# Reading a minibinder's interface with RsfS

The starting design is a 72-residue minibinder that rests its second and third helices against ribosomal silencing factor RsfS from Verrucomicrobiota. It covers a patch of aromatic and aliphatic side chains bordered by charged ones.

Target sequence: MEPEELAKSCAQFASDKKAEGIVVLDMREISTFTDFFVICSGTSEPHLKAIAGEIESRLRVDHGVRPAAVDGFPASQWIVLDYMQVIVHVFHQERRDFYSLEDLWSDAPRLPLAL

Starting binder sequence: MSARERLRALIRRTRGLIERYRDDERARKRAEHVLKVLNALLAEIEENPGVDEDAVAEAGASFVRVNLRPLQ

Predicted structure:
């Protein structure tokens, strides 16, 4: 699966589970460790799990794609799905501004999304 | 190591990266941003006795791992 297609699929699956503030950062010109960040928010720990679970399940079922790593931190309100060329960040809405990942990587262009 | 000790170790390493990359504005600013987050996570543990300290420290470790890997 091409990295851009993978990132857009992650964004769509997050949207299907009502994730908010879905952004894809194009890391290809500023990073060697990944091609895209997908960043989104949920409103509660069960919602974070539902978003991450939808992405993981749909990629597995529809494309046979599995993450290289999953960091599940419900108590810290931040879940990471590491697909190597795409890294998905699911934040509780109250923690998103705290980590300010978009500011940290502000030099990354945003990929246009049709959700 | 305790959660506080793990966070302090991450803070020390991140300060080292700030010094190492002091002439690389993008790398230095990324490490400075990470340092700010780590200090805030440590403060959260110190100010909130009921917080899950291990989860907070692990979030700090993951934040460093994800965002500073190219510098380490």
């Amino acid at each position: 699966m091409e990295p851009e297609e993978l990132a857009k699929s992650c964004a769509q699956f997050a949207s299907d589970k009502k994730a908010e503030g879905i952004v894809v950062l194009d890391m290809r010109e500023i990073s060697t460790f990944t091609d895209f960040f997908v960043i989104c928010s949920g409103t509660s720990e069960p919602h974070l799990k539902a978003i991450a679970g939808e992405i993981e399940s749909r990629l597995r079922v529809d494309h046979g794609v599995r993450p290289a790593a999953v960091d599940g931190f419900p108590a810290s309100q931040w879940i990471v799905l590491d697909y190597m060329q795409v890294i998905v960040h699911v934040f509780h809405q109250e923690r998103r501004d705290f980590y300010s990942l978009e500011d940290l990587w502000s030099d990354a262009p945003r990929l246009p999304l049709a959700l | 190591m305790s959660a506080r000790e793990r966070l302090r170790a991450l803070i020390r390493r991140t300060r080292g990266l700030i010094e190492r990359y002091r002439d690389d504005e993008r790398a230095r600013k990324r490490a400075e941003h990470v340092l700010k987050v780590l200090n805030a996570l440590l403060a959260e543990i110190e100010e909130n006795p009921g917080v899950d300290e291990d989860a907070v420290a692990e979030a700090g470790a993951s934040f460093v791992r994800v965002n500073l890997r190219p510098l380490q």

All structures here are predicted, and every outcome comes from comparing computed interfaces rather than from measurement. Each step mutates the working design, meaning the best binder so far. Residues belong to the binder unless marked as the target's.

## Helices 2 and 3 across the target surface

H33 in helix 2 hydrogen-bonds to the target's Y99 backbone and touches its S100 and L104. N67 in helix 3 meets target L104 and hydrogen-bonds to target W105. What happens to binding with H33Q/N67I?

Predicted binding deteriorates. The binder shifts: Q33 meets target F33, I67 only grazes target D82 and I87, and R30 and E58 lose contacts. The original hydrogen bonds may help position the binder, though neither mutation is tested alone.

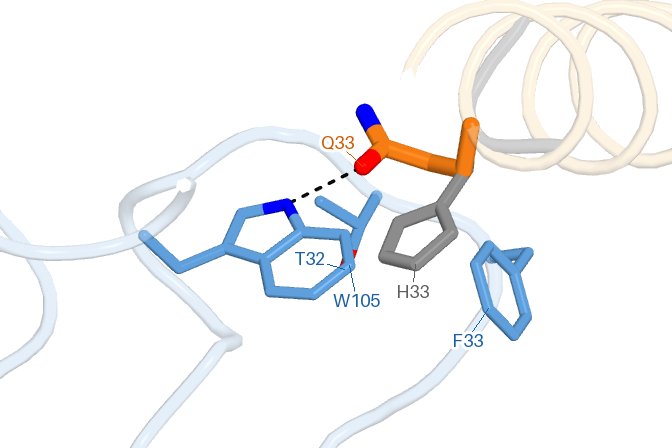
H33Q near target T32, F33 and W105, with the old binder laid onto the new pose, the old side chain gray, the new one orange and target residues blue. Here and below, any dashes link polar atoms that lie close in one sampled model; the discussion ignores those that don't recur across predictions.

In helix 2, R26 and R30 both form salt bridges with target D107, and R30 also lies against target L104 and W105. Following R26Y/R30H, how does the binder compare with the working design?

It is predicted to bind worse. No reliable pose emerges, but removing both positive charges beside an aspartate is a plausible cause.

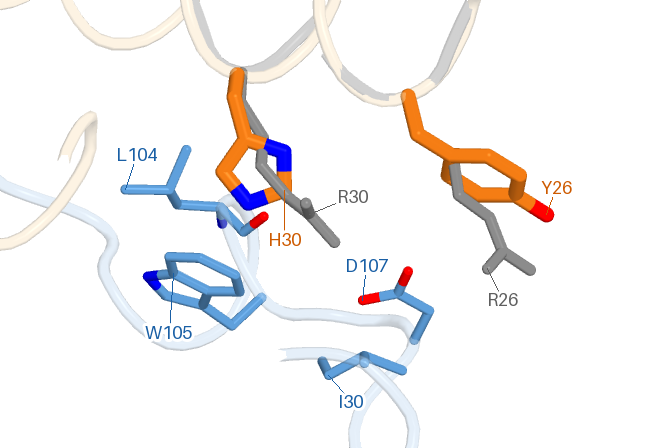
R26Y/R30H laid onto the earlier pose, near target I30, L104, W105 and D107.

A40 in helix 2 touches target F98, while F63 in helix 3 nestles among target W78, Y99, L101 and L104. What would you anticipate from A40V/F63E?

A decline in predicted binding. The binder's placement becomes uncertain. Burying a charged glutamate among hydrophobic groups is probably costly, although the larger valine may also contribute.

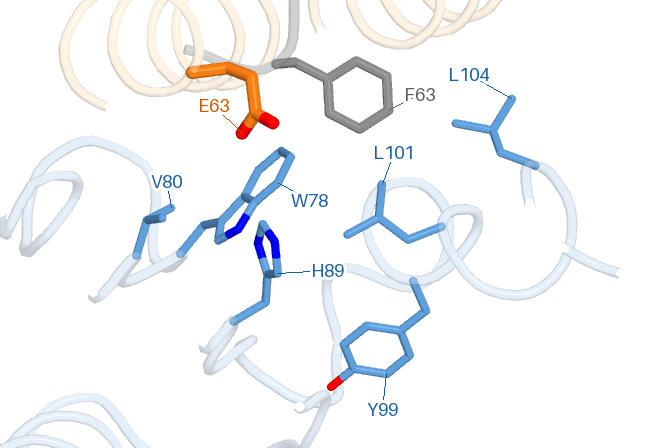
F63E among target W78, Y99, L101 and L104.

L41 in helix 2 leans on target F98, and R65 in helix 3 forms a salt bridge with target D71. Is L41I/R65K at least as good as the working design?

No, its computed binding falls short. Both mutations preserve chemical class while changing shape or reach, and without a dependable pose the cause stays unresolved.

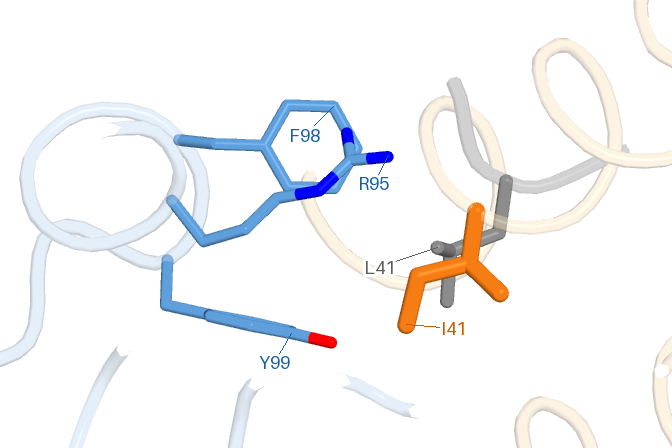
L41I beside target R95, F98 and Y99.

A55 in helix 3 only brushes target A75 and S76. What happens to binding when the binder carries A55E?

Predicted binding stays about level, and the mutation is not kept. E55 contacts target P74 and A75, hydrogen-bonding to the latter's backbone, and A59 now meets target W78. The cost of drawing glutamate out of water may offset these gains.

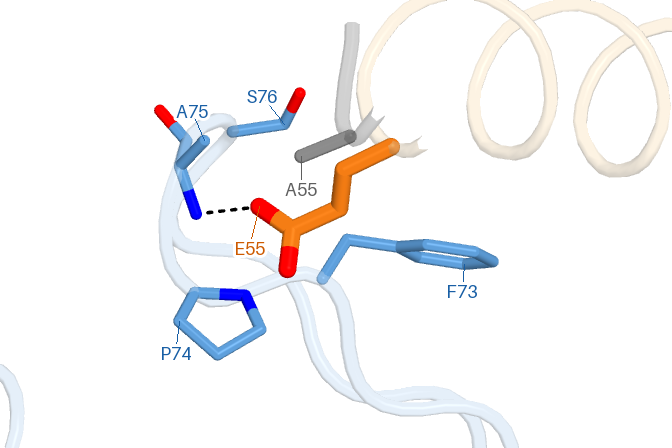
A55E beside target F73, P74, A75 and S76.

## From target F98 to target D107

The methyl group of A40 rests against target F98. Following A40G, how does the binder compare with the working design?

It is predicted to bind far better, and A40G joins the working design. G40 hardly reaches target F98, so added contact is not the explanation. Removing the methyl may relieve crowding and let helix 2 sit more comfortably.

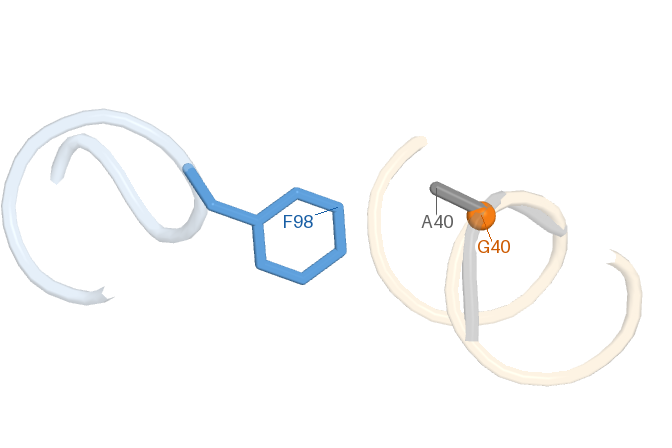
A40G beside target F98.

N67 touches target L104 and hydrogen-bonds to target W105. If you tried N67D, what would you anticipate?

A large decline in predicted binding. No trustworthy pose is found. Aspartate is similar in size to asparagine but is charged and lacks its hydrogen-bond donor, which probably suits this largely nonpolar site poorly.

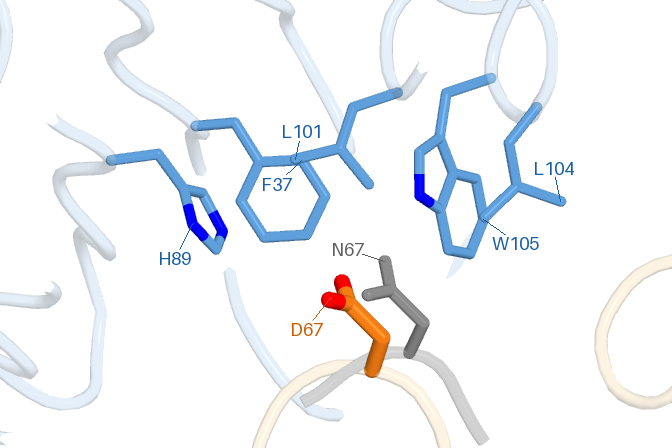
N67D among target F37, H89, L101, L104 and W105.

H33 hydrogen-bonds to the target's Y99 backbone and sits against its S100 and L104. Does H33Y at least match the working design?

No, modelled binding falls short. The binder adopts a different pose, with Y33 against target F33, F37 and W105 and hydrogen-bonded to target H89. Since the glutamine variant also moved, histidine's particular geometry may help set the original alignment.

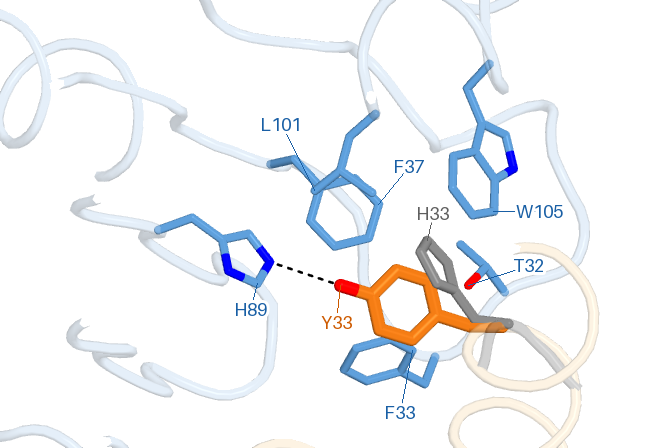
H33Y near target F33, F37, H89 and W105, with the old binder laid onto the new pose.

R26 pairs with target D107, while A59 in helix 3 skims target F73, S76, W78 and Y99. What happens to binding with R26I/A59V?

Predicted binding deteriorates sharply. I26 loses the salt bridge, and V59 presses on target S76, W78 and Y99. The missing charge, crowding by valine, or both could be responsible.

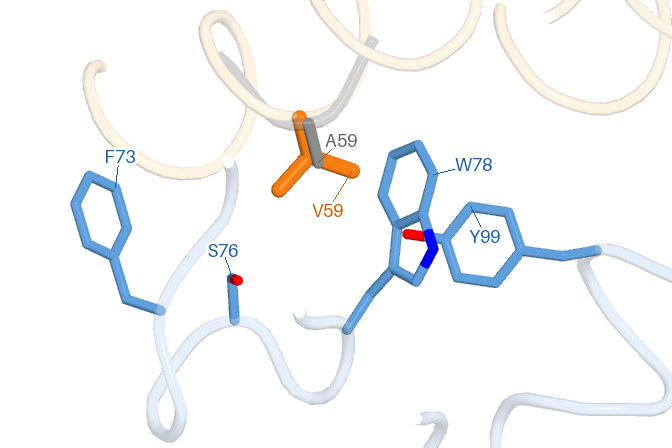
A59V among target F73, S76, W78 and Y99.

T14 in helix 1 makes no consistent target contact, and R26 has its salt bridge to target D107. How does T14V/R26K compare with the working design?

It is predicted to bind better, and both mutations are carried forward. K26 keeps the salt bridge and V14 still has no steady partner, so the contacts do not explain the gain. Lysine may fit better, or valine may help the binder's own packing.

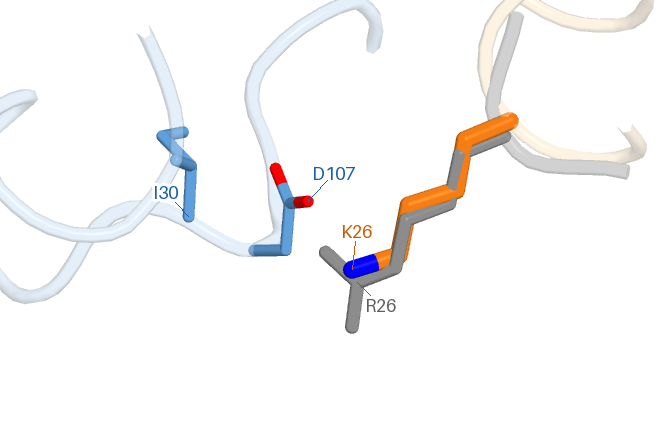
R26K beside target I30 and D107.

## The flanks of the interface

N39 lies in helix 2 without a regular partner on the target. What would you anticipate from N39K?

Essentially no change in predicted binding, so N39 stays. Lysine finds no lasting contact either, which probably explains why the added charge matters little.

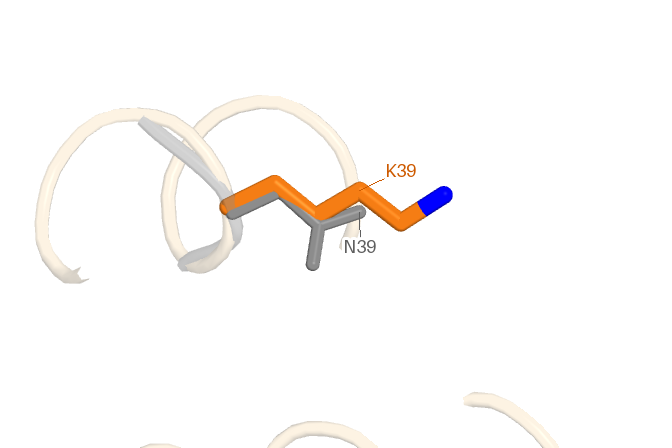
N39K, with no target residue near enough to be drawn.

R65 forms a salt bridge with target D71. If you need a binder at least as good as the working design, does R65W clear that bar?

Yes, it roughly matches it in computed binding, though it is not adopted. W65 gives up the bridge and merely grazes target D82, suggesting that this charge pair contributes little overall.

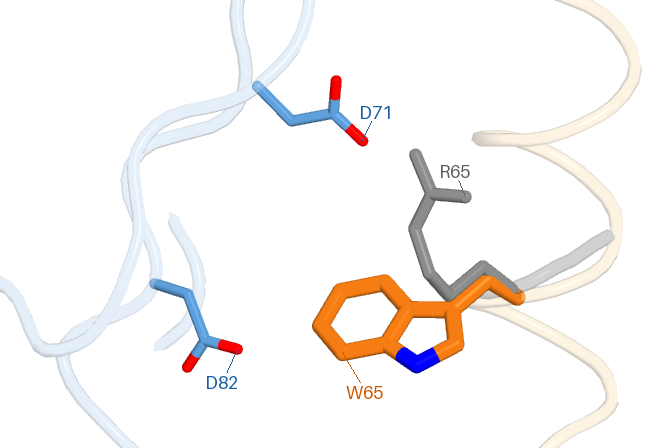
R65W beside target D71 and D82.

E44 in helix 2 forms a salt bridge with target R95. What happens to binding when the binder carries E44Y?

Predicted binding deteriorates greatly. Y44 scarcely reaches target R95 and has no negative charge to offer it. This salt bridge appears to matter much more than the one made by R65.

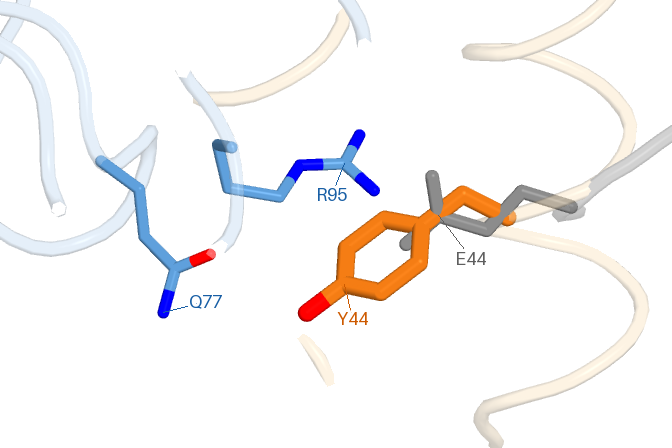
E44Y beside target Q77 and R95.

## Helix 3 around target W78 and L104

E19 in helix 1 has no steady target contact, while F63 now sits against target W78, Y99 and L104. Following E19R/F63Y, how does the binder compare with the working design?

It is predicted to bind worse. R19 remains unengaged. Y63 contacts target W78, Y99 and L101 and hydrogen-bonds to the target's Y99 backbone, while H33 loses its own bond to that backbone. The new hydroxyl may compete with histidine, though an effect of E19R cannot be excluded.

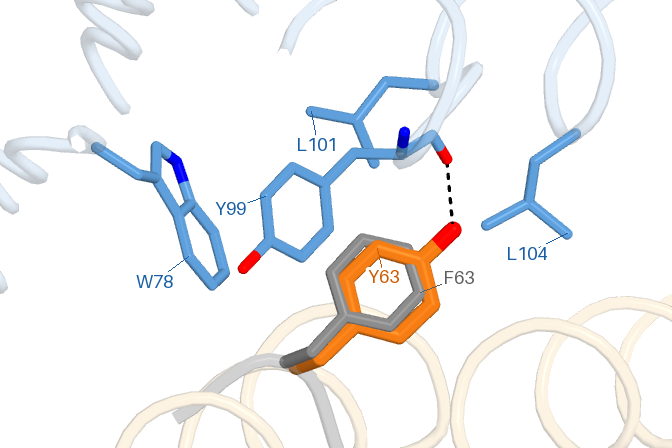
F63Y among target W78, Y99, L101 and L104.

S62 in helix 3 lies against target W78. If you tried S62V, what would you anticipate?

An improvement in predicted binding, and S62V enters the working design. V62 touches target D71 as well as target W78. Its branched, nonpolar side chain probably covers the tryptophan ring better than serine does.

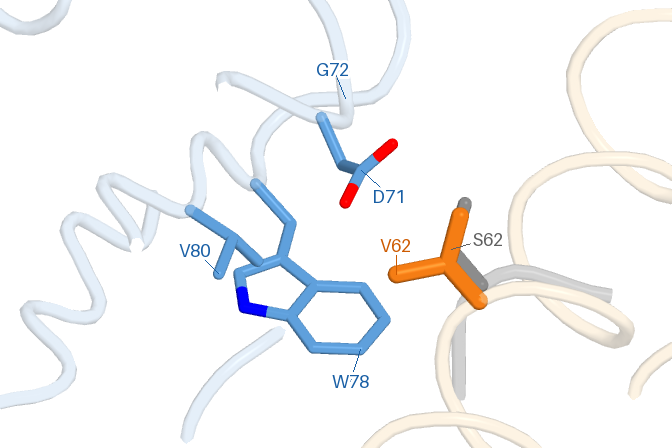
S62V among target D71, G72, W78 and V80.

A59 makes only light contact with target W78 and Y99. Is A59G at least as good as the working design?

No, its modelled binding falls short. G59 has the same faint contacts, so they offer no explanation. Glycine may destabilize the helix here without the relief from crowding that it seems to bring at position 40.

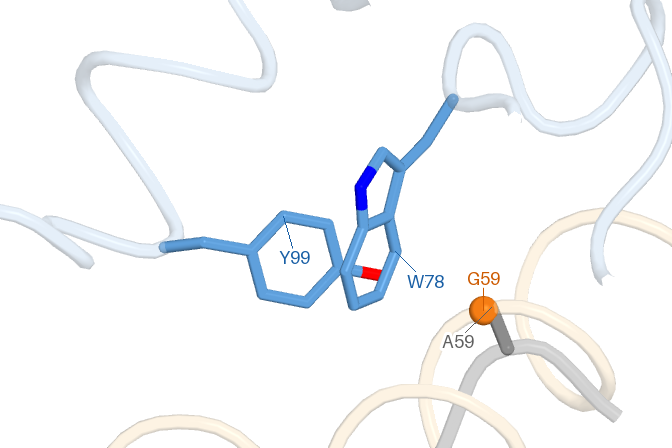
A59G beside target W78 and Y99.

N67 still rests on target L104 and hydrogen-bonds to target W105. What happens to binding with N67F?

Predicted binding deteriorates severely. The binder can no longer be placed reliably. Despite the aromatic surroundings, phenylalanine may be too bulky, and its ring cannot replace the amide's hydrogen bond. The isoleucine and aspartate variants also fit a preference for a small, neutral, polar side chain.

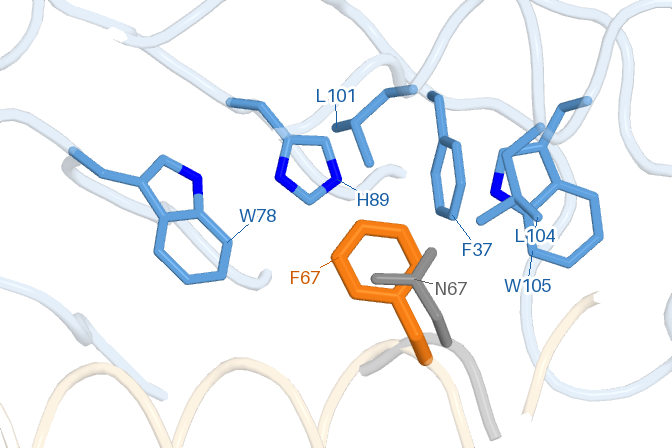
N67F among target F37, W78, H89, L104 and W105.

## The interface as a whole

The best design carries T14V/R26K/A40G/S62V and is predicted to bind far better than the starting design. Its confidently modelled interface also includes a salt bridge from R69 to target D82.

Final binder sequence: MSARERLRALIRRVRGLIERYRDDEKARKRAEHVLKVLNGLLAEIEENPGVDEDAVAEAGAVFVRVNLRPLQ

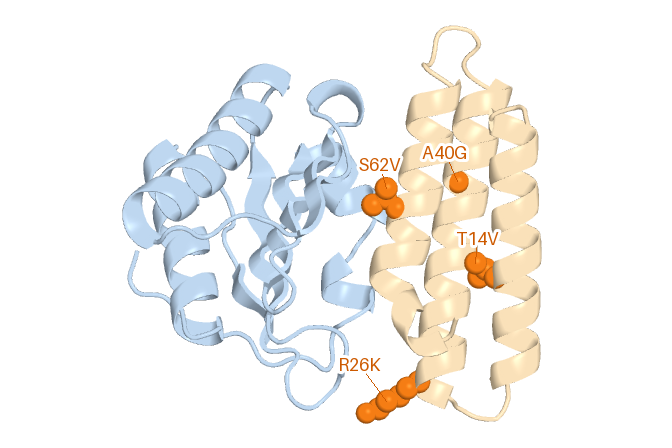
The final complex, with the target pale blue, the binder pale orange and side chains that differ from the start as orange spheres.

The predictions favor a hydrophobic center: V37 and L41 against target F98, valine at 62 against target W78, and phenylalanine at 63 among target W78, Y99, L101 and L104. They favor glycine at 40, where target F98 seems to need room, but alanine at 59.

Around that center, they favor hydrogen bonds from H33 and N67, positive side chains at 26 and 30 facing target D107, and glutamate at 44 facing target R95. Positions 39, 55 and 65 tolerate the single mutations tried.

Above all, the predictions argue against placing charge or bulk at 67 and against losing the charge at 44. They also disfavor replacing H33 and, on the weaker evidence of paired mutations, removing the positive charges near target D107 or adding polarity at 63.